# Reading a Binder Interface, One Mutation at a Time

The target is the RapZ C-terminal domain-containing protein, from Bacteria.

Target sequence: MNVKILSFGFKNGIPPEADLVLDVRFMPNPYYEPQLRPLDGRDPAVSAFVLDRPEARAFLDQTLGYLGFLVPWHESGGRLQLTVALGCTGGRHRSVAVAEALHRRLLGEGWKAHLSHRDLS

Starting binder design: DKEEKEIEDEYYELLDDLFYSVRGTESMIEFIEKVKKSNIDDEEVLEKHFKEFLKIILEYSPDEKLKKMLKEKLKEHPKIALKAFKKLLKRIV

Folding the sequences together gives this model.
């Protein structure tokens, strides 16, 4: 089964294809850091600002644990894809950084996973 | 224009961040229900809602830095702030 990781901005609406919607607006917002604002969550500086925190590690660990439980049940039911959408306000910083990290963790554990950033232009 | 869009986005980010901290309060829940029964295309109605929204934010939000920033920025472009607020309402109502 494929796990599609999708980043988005709430200001542009929740993706209708999302099976899970995870709100990461609880994380510090890089938008208020002038040097980070013009970048996106793929940039190492933005990624470090968002992810180098205990709450971000805990979020990733718990999300992987939940998917580790959930995905086998859906696969046994014949499901071919599960879409996990991660959202922040604009869909450029926090959701992108978290989506990149989750995707890397899933691939590192041998999962079939695809990544898409809906609101990056 | 492109500059106006950037200013609107700044207001949207601030309003959304401040809303996020209080969205579960009884005051904000009651406010959202009131907005649902109103015509937000009427500018006087929208302005009245914005004043009430800001009152809830200022009373209940714990983020003193963002509240101060919003108060200062509202003096600069109040019409663009109202436009950003309307956009936020369309997503939360």
């Amino acid at each position: 089964m494929n796990v599609k990781i999708l980043s988005f901005g709430f200001k542009n609406g929740i993706p209708p294809e999302a099976d899970l919607v995870l709100d990461v607006r609880f994380m510090p917002n890089p938008y208020y850091e002038p040097q980070l604002r013009p970048l996106d969550g793929r940039d190492p500086a933005v990624s470090a600002f968002v992810l180098d925190r205990p709450e971000a590690r805990a979020f990733l660990d718990q999300t992987l644990g939940y998917l580790g439980f959930l995905v086998p049940w859906h696969e046994s039911g014949g499901r071919l894809q599960l879409t996990v959408a991660l959202g922040c306000t604009g869909g450029r910083h926090r959701s992108v950084a978290v989506a990149e990290a989750l995707h890397r963790r899933l691939l590192g554990e041998g999962w079939k996973a695809h990544l898409s950033h809906r609101d990056l232009s | 224009d492109k500059e106006e869009k950037e200013i609107e986005d700044e207001y949207y980010e601030l309003l959304d961040d401040l809303f996020y901290s209080v969205r579960g309060t009884e005051s904000m829940i009651e406010f959202i229900e009131k907005v649902k029964k109103s015509n937000i295309d009427d500018e006087e109605v929208l302005e009245k809602h914005f004043k009430e929204f800001l009152k809830i934010i200022l009373e209940y939000s714990p983020d003193e830095k963002l509240k101060k920033m919003l108060k200062e920025k509202l003096k600069e472009h109040p019409k663009i702030a109202l436009k950003a607020f309307k956009k936020l309402l369309k997503r939360i109502v």

Every structure and every change in binding described here was computed from models of the interface; none was measured in an experiment.

## Trial 1: R91->Y

Position 91 lies on the binder's helix 5, and the parent here is the starting design. Is the R91->Y variant predicted to be the better binder here?

Prediction: No, it is predicted to be comparable, and the parent stays as it is.

In the parent, binder R91 hydrogen-bonds to the backbone of target K11 and packs against target N12. Y91 keeps that hydrogen bond and spreads its packing over K11, N12 and G13. Tyrosine is polar enough to hydrogen-bond and broad enough to pack, which may be why it can stand in for arginine here.

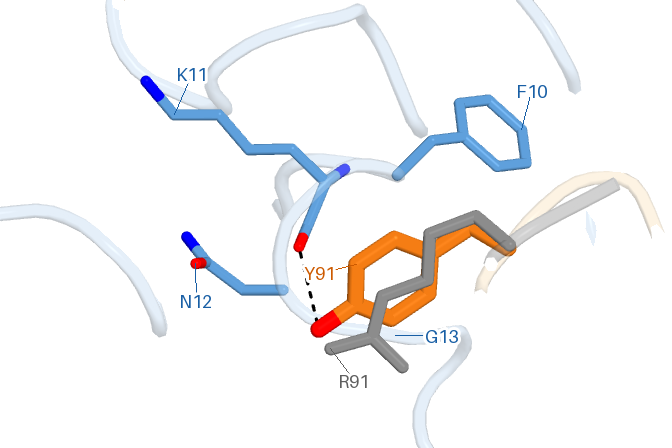
Close-up of R91->Y, with the old side chain in gray, the new one in orange, and target residues F10, K11, N12 and G13 in blue. Only one of the repeated predictions is pictured each time, with dashes for its possible hydrogen bonds; the discussion ignores those that don't recur across predictions.

## Trial 2: E13->L

Position 13 is on the binder's helix 1. After E13->L, how well does this binder bind?

Prediction: Probably much less well than before, so E13 stays.

In the parent, E13 does several jobs at once. Its side chain hydrogen-bonds to target N29, forms a salt bridge (an attraction between opposite charges) with target R94, and packs on Y31 and T89. Its backbone also hydrogen-bonds to Y32. With L13, the model no longer settles on a trustworthy placement, so there are no new contacts to read. A likely reason is that leucine has no charge to offer R94.

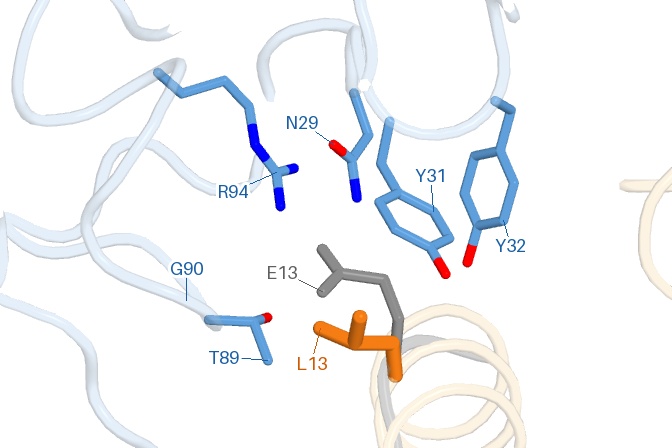
Close-up of E13->L, with target residues N29, Y31, Y32, T89, G90 and R94.

## Trial 3: L66->E

Position 66 is on the binder's helix 4. Is binding lost with L66->E?

Prediction: Yes, binding is expected to decline sharply, and the parent is unchanged.

L66 packs against target Y32, a greasy side chain against an aromatic ring. The E66 model gives no reliable interface to compare. Putting a negative charge where a nonpolar contact used to be probably costs more than it returns.

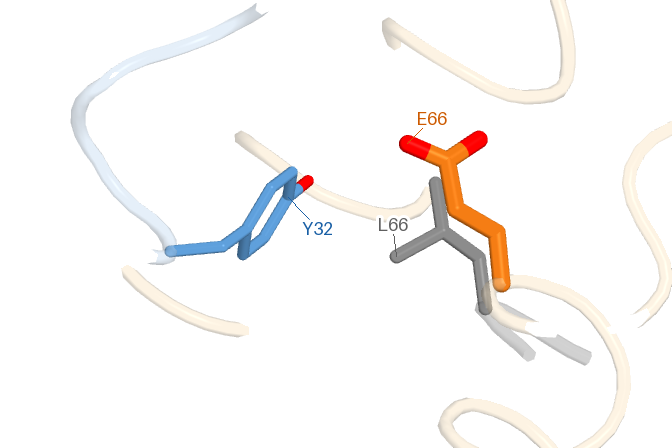
Close-up of L66->E, with target residue Y32.

## Trial 4: E13->K

Back to helix 1 of the binder. For the E13->K variant, indicate the direction of any change in binding to the target.

Prediction: Steeply downward; binding is expected to deteriorate, and E13 is kept.

The parent's E13 pairs its negative charge with the positive charge of target R94, alongside its contacts with N29, Y31, Y32 and T89. Lysine reverses that charge, so attraction to R94 would probably become repulsion. The modelled complex is again too uncertain to show what K13 touches.

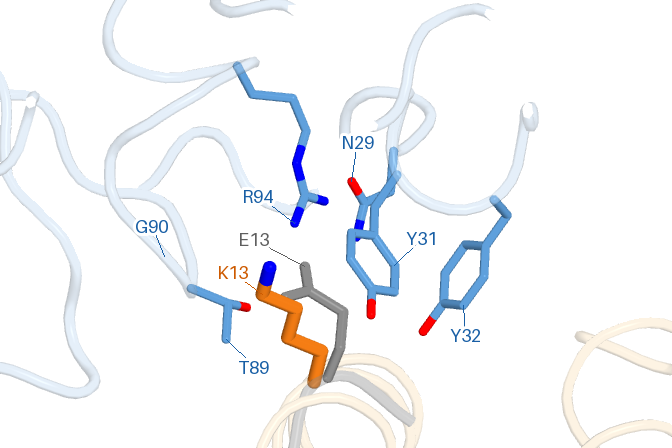
Close-up of E13->K, with target residues N29, Y31, Y32, T89, G90 and R94.

## Trial 5: E13->M

Methionine is uncharged but long and flexible. With E13->M, is binding to the target tightened or loosened?

Prediction: Loosened, by the look of it, and the parent stands.

This time the pose can be read. M13 still packs on target Y31 and T89, adds packing on Y32, and keeps the backbone hydrogen bond to Y32. What disappears is the side chain's hydrogen bond to N29 and its salt bridge with R94. The extra packing apparently does not make up for those polar contacts.

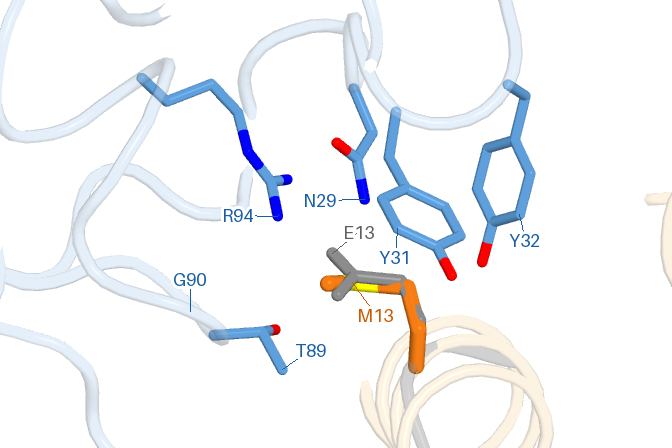
Close-up of E13->M, with target residues N29, Y31, Y32, T89, G90 and R94.

## Trial 6: E13->N

Asparagine is polar, but shorter than glutamate and uncharged. Which better describes the E13->N variant: a stronger binder than the parent, or a weaker one?

Prediction: A much weaker one, so E13 remains.

The parent's E13 reaches both N29 and R94 on the target. No dependable pose emerges for N13, so its contacts are unknown. Being polar does not seem to be enough; the missing charge and shorter length may both matter.

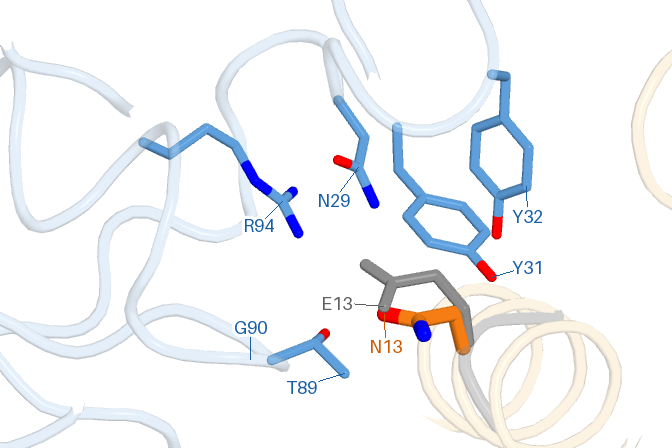
Close-up of E13->N, with target residues N29, Y31, Y32, T89, G90 and R94.

## Trial 7: E10->M

Position 10 is on the binder's helix 1. Is the E10->M variant predicted to be the better binder here?

Prediction: Yes, it is predicted better, and M10 becomes part of the parent.

E10 packs on target Y31 and forms a salt bridge with target R37. M10 gives up the salt bridge, keeps the packing on Y31, and gains a hydrogen bond from its backbone to Y31. Nonpolar methionine probably suits the aromatic ring of Y31 better than a charged side chain does.

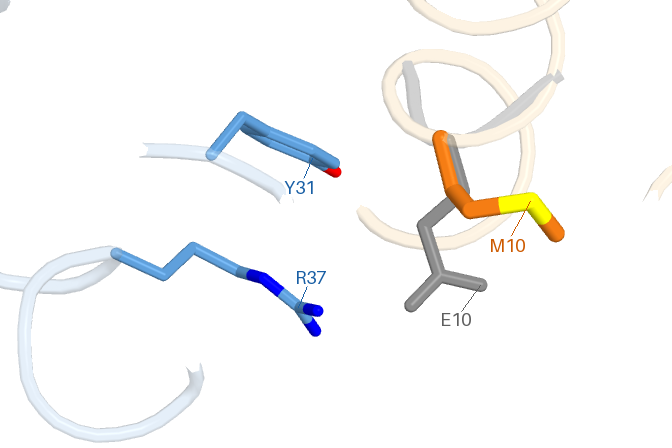
Close-up of E10->M, with target residues Y31 and R37.

## Trial 8: R91->Y

The mutation from trial 1 returns, now in a parent that carries M10. After R91->Y, how well does this binder bind?

Prediction: Probably less well than before, and R91 stays.

In this parent, R91 hydrogen-bonds to the backbone of target K11 and packs on K11, N12 and G13. Y91 now lands elsewhere, packing on target F10 and hydrogen-bonding to R25. In trial 1 tyrosine kept the K11 backbone contact and came out about even; here it loses that contact, which may account for the difference.

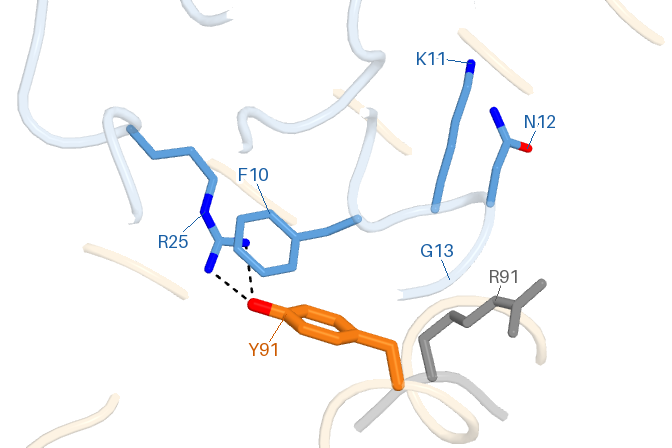
Close-up of R91->Y in the M10 parent, with target residues F10, K11, N12, G13 and R25.

## Trial 9: E13->V

Valine is small, branched and nonpolar. Is binding lost with E13->V?

Prediction: Yes, binding is expected to decline by a wide margin, and the parent keeps E13.

The parent's side chain contacts with N29, R94, Y31 and T89 are all at stake, and the V13 model is too unsure to say what replaces them. Valine can neither hydrogen-bond through its side chain nor carry a charge, so it probably leaves R94 without a partner.

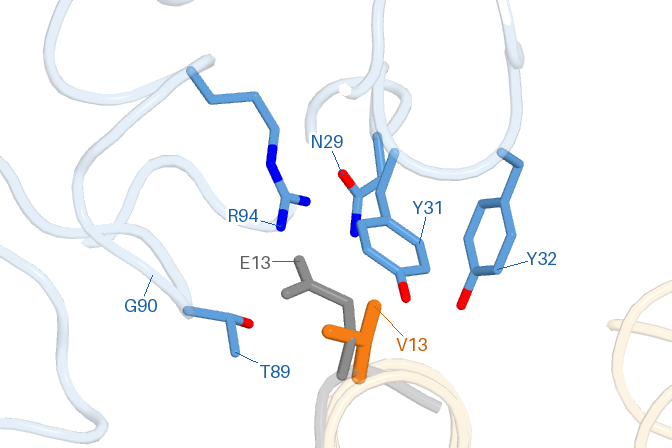
Close-up of E13->V, with target residues N29, Y31, Y32, T89, G90 and R94.

## Trial 10: D9->A

Position 9 is on the binder's helix 1. For the D9->A variant, indicate the direction of any change in binding to the target.

Prediction: Downward; binding is expected to deteriorate, so D9 stays.

D9 forms a salt bridge with target K11. A9 has only faint contact with K11 and Y31. Alanine has no charge, so the likely cost is the lost attraction to K11.

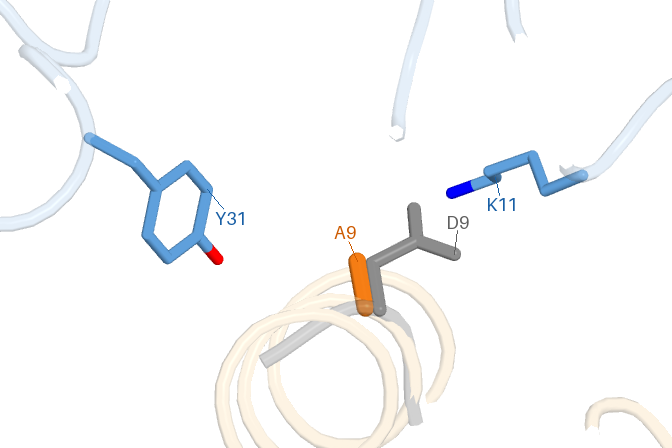
Close-up of D9->A, with target residues K11 and Y31.

## Trial 11: E13->Q

Glutamine is nearly the same size and shape as glutamate, but neutral. With E13->Q, is binding to the target tightened or loosened?

Prediction: Loosened, by the look of it, and the parent is unchanged.

Q13 keeps the hydrogen bond to N29, the packing on Y31 and T89, and the backbone hydrogen bond to Y32. Binder Y20 even gains packing on target F26. The one listed loss is the salt bridge with R94, which makes this the clearest hint that the negative charge itself matters.

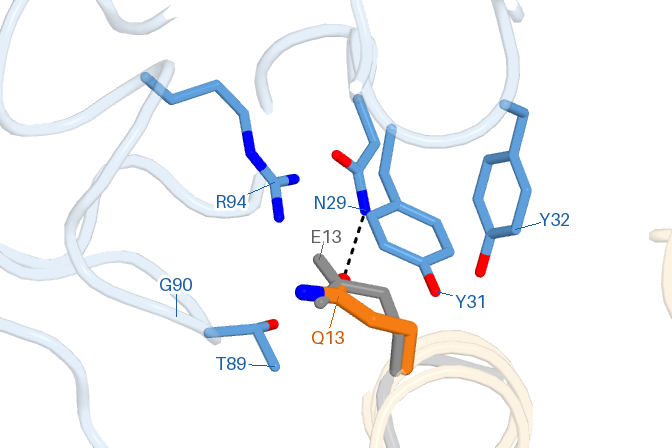
Close-up of E13->Q, with target residues N29, Y31, Y32, T89, G90 and R94.

## Trial 12: Y20->L

Position 20 is further along the binder's helix 1. Which better describes the Y20->L variant: a stronger binder than the parent, or a weaker one?

Prediction: A stronger binder, and L20 joins M10 in the parent.

The contacts do not explain this. Y20 packs on target D23 and R25, while L20 packs on R25 alone. Elsewhere, binder R23 loses its salt bridge with target D23, and binder R91 loses its contacts with K11 and N12. A contact list can shrink while the predicted binding improves.

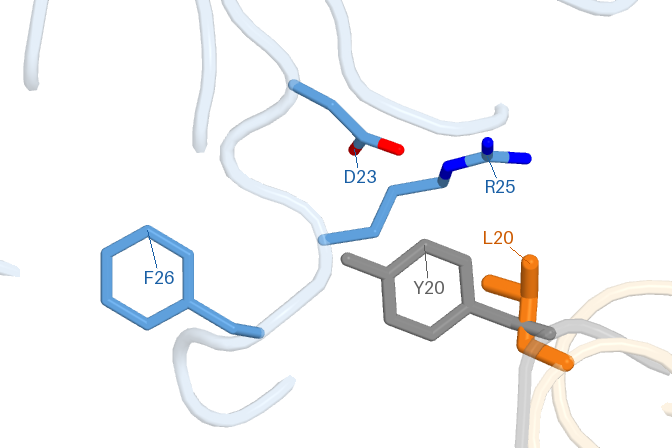
Close-up of Y20->L, with target residues D23, R25 and F26.

## Trial 13: Y12->F

Phenylalanine is tyrosine without its hydroxyl group. Is the Y12->F variant, on the binder's helix 1, predicted to be the better binder here?

Prediction: Yes, it is predicted better, and F12 is carried forward.

Both side chains pack on target K11 and T89. Tyrosine's hydroxyl makes no listed hydrogen bond, so removing it probably costs little. Binder R91 also recovers its hydrogen bond to the K11 backbone and its packing on N12, and adds packing on G13.

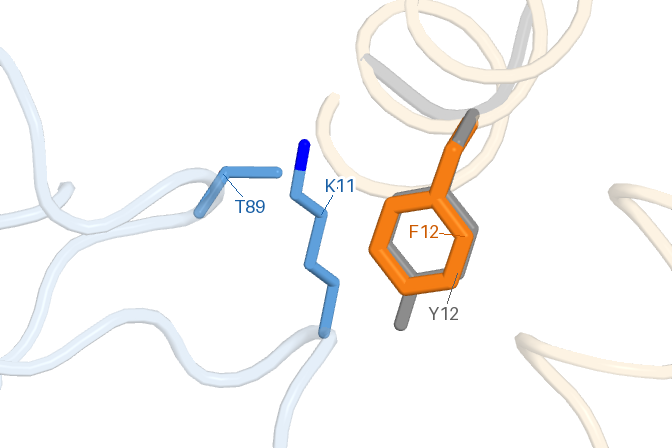
Close-up of Y12->F, with target residues K11 and T89.

## Trial 14: K5->E

Position 5 is near the start of the binder's helix 1. After K5->E, how well does this binder bind?

Prediction: Probably about as well as before, so the parent keeps K5.

K5 sits near target K11, positive beside positive. E5 removes that clash of charges but makes no lasting contact of its own, which may be why little changes.

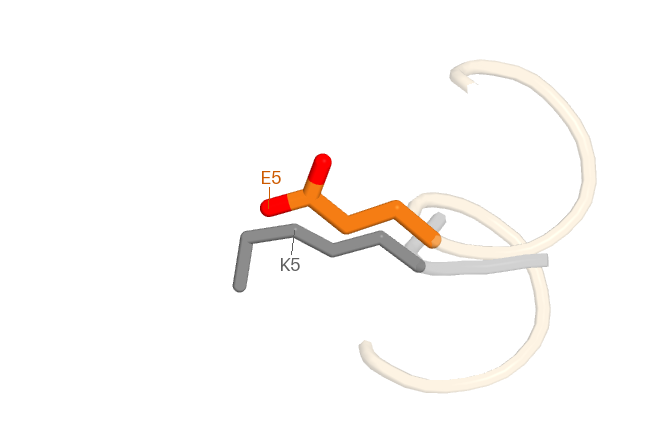
Close-up of K5->E, where no target residue is close enough to be drawn.

## Trial 15: D17->W

Position 17 is on the binder's helix 1. Is binding lost with D17->W?

Prediction: Yes, a large decline is expected, and D17 stays.

D17 hydrogen-bonds to target N29 and Y32 and packs on Y32. The W17 model offers no pose firm enough to interpret. Tryptophan is far bulkier and lacks the negative charge, so it probably cannot fill the same role.

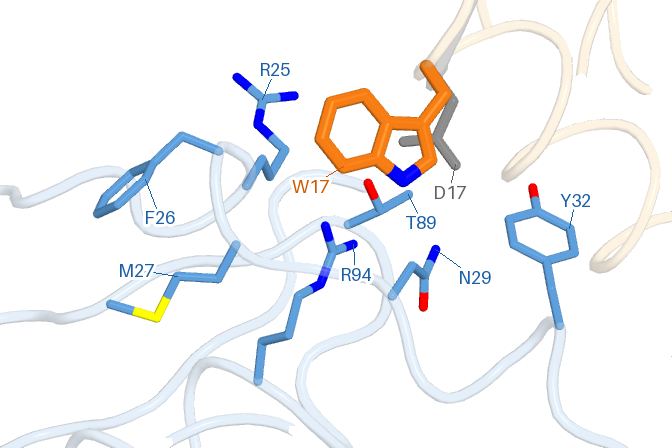
Close-up of D17->W, with target residues R25, F26, M27, N29, Y32, T89 and R94.

## Trial 16: I32->V

Position 32 is on the binder's helix 2. For the I32->V variant, indicate the direction of any change in binding to the target.

Prediction: No directional change is expected, and the parent stays put.

Neither side chain holds a steady contact with the target. The swap is also mild, since valine is just a slightly smaller nonpolar residue.

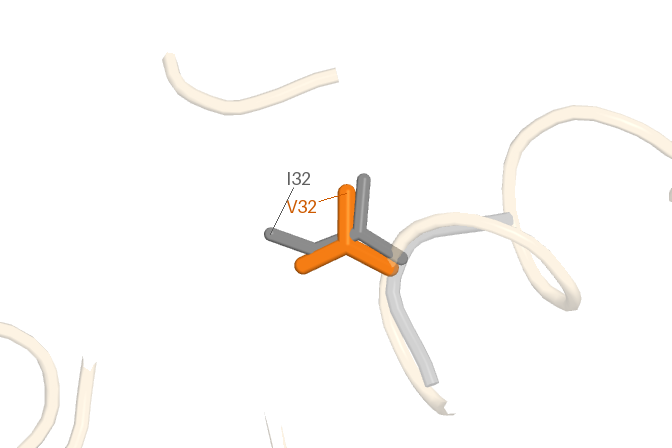
Close-up of I32->V, where no target residue is close enough to be drawn.

## Trial 17: L66->I

Isoleucine has the same atoms as leucine, branched differently. With L66->I, is binding to the target tightened or loosened?

Prediction: Loosened, by the look of it, so L66 remains.

Both residues pack on target Y32, so the contacts alone do not reveal the cause. The difference in side chain shape is a possible one.

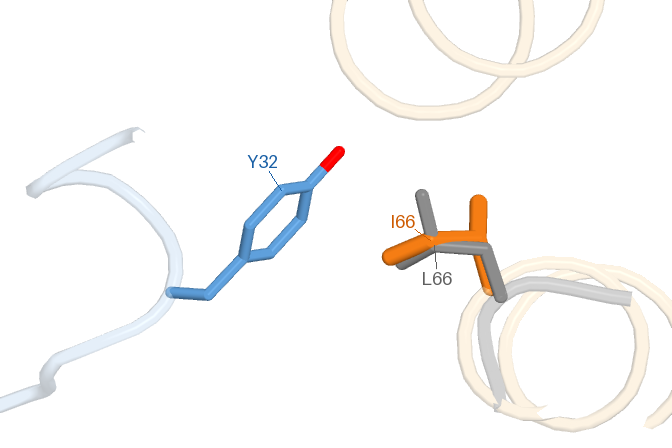
Close-up of L66->I, with target residue Y32.

## Trial 18: D16->E

Glutamate carries the same charge as aspartate on a slightly longer side chain. Which better describes the D16->E variant, on the binder's helix 1: a stronger binder than the parent, or a weaker one?

Prediction: A much weaker one, and D16 is kept.

The listed contacts are identical: a salt bridge with target R25, and a hydrogen bond to and packing on T89. They cannot explain so large a drop. The added length may fit poorly, but that is only a guess.

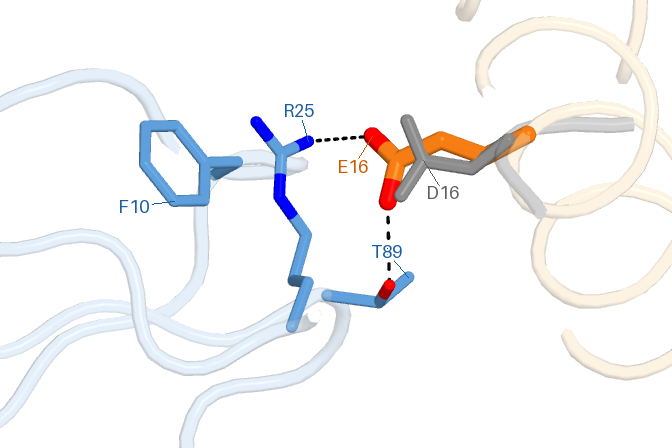
Close-up of D16->E, with target residues F10, R25 and T89.

## The best design

The best design carries E10->M/Y20->L/Y12->F and is predicted to bind far better than the starting design.

Final binder sequence: DKEEKEIEDMYFELLDDLFLSVRGTESMIEFIEKVKKSNIDDEEVLEKHFKEFLKIILEYSPDEKLKKMLKEKLKEHPKIALKAFKKLLKRIV

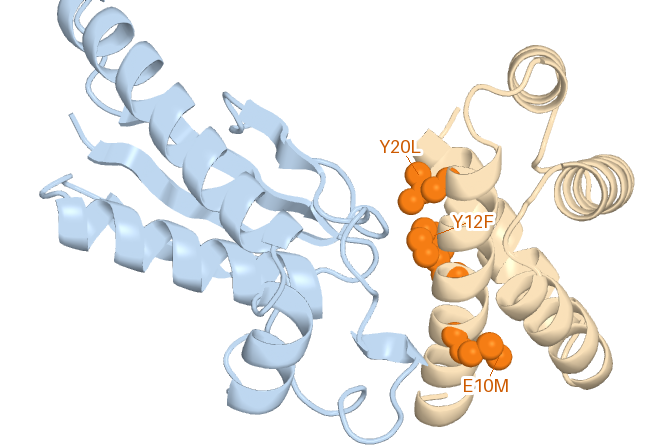
The whole final complex, with the target in pale blue, the binder in pale orange, and the side chains that differ from the start as orange spheres.

## What this target wants from a binder

The predictions favor a binder whose helix 1 carries most of the interface, with helices 4 and 5 in support.

Position 13 calls for glutamate. All six replacements tried there are predicted worse, and the glutamine result points to the negative charge facing target R94. Aspartate is favored at 9, 16 and 17, near K11, R25 and N29/Y32 respectively. At 16 even glutamate is predicted to be much weaker, so matching the charge is not always enough.

Nonpolar side chains are favored at 10, 12 and 20: methionine against Y31, phenylalanine against K11 and T89, and leucine near R25, though the reason for that last gain is unclear. Position 66 favors leucine against Y32. Arginine at 91 looks like the safer choice for reaching the K11 backbone, since tyrosine came out level in one parent and worse in another.

What to avoid, on these predictions, is neutralizing or reversing the charge at 13, placing a charge at 66, or forcing a bulky ring into 17. Positions 5 and 32 appear tolerant of the single change tried at each, so they offer little to gain from those swaps.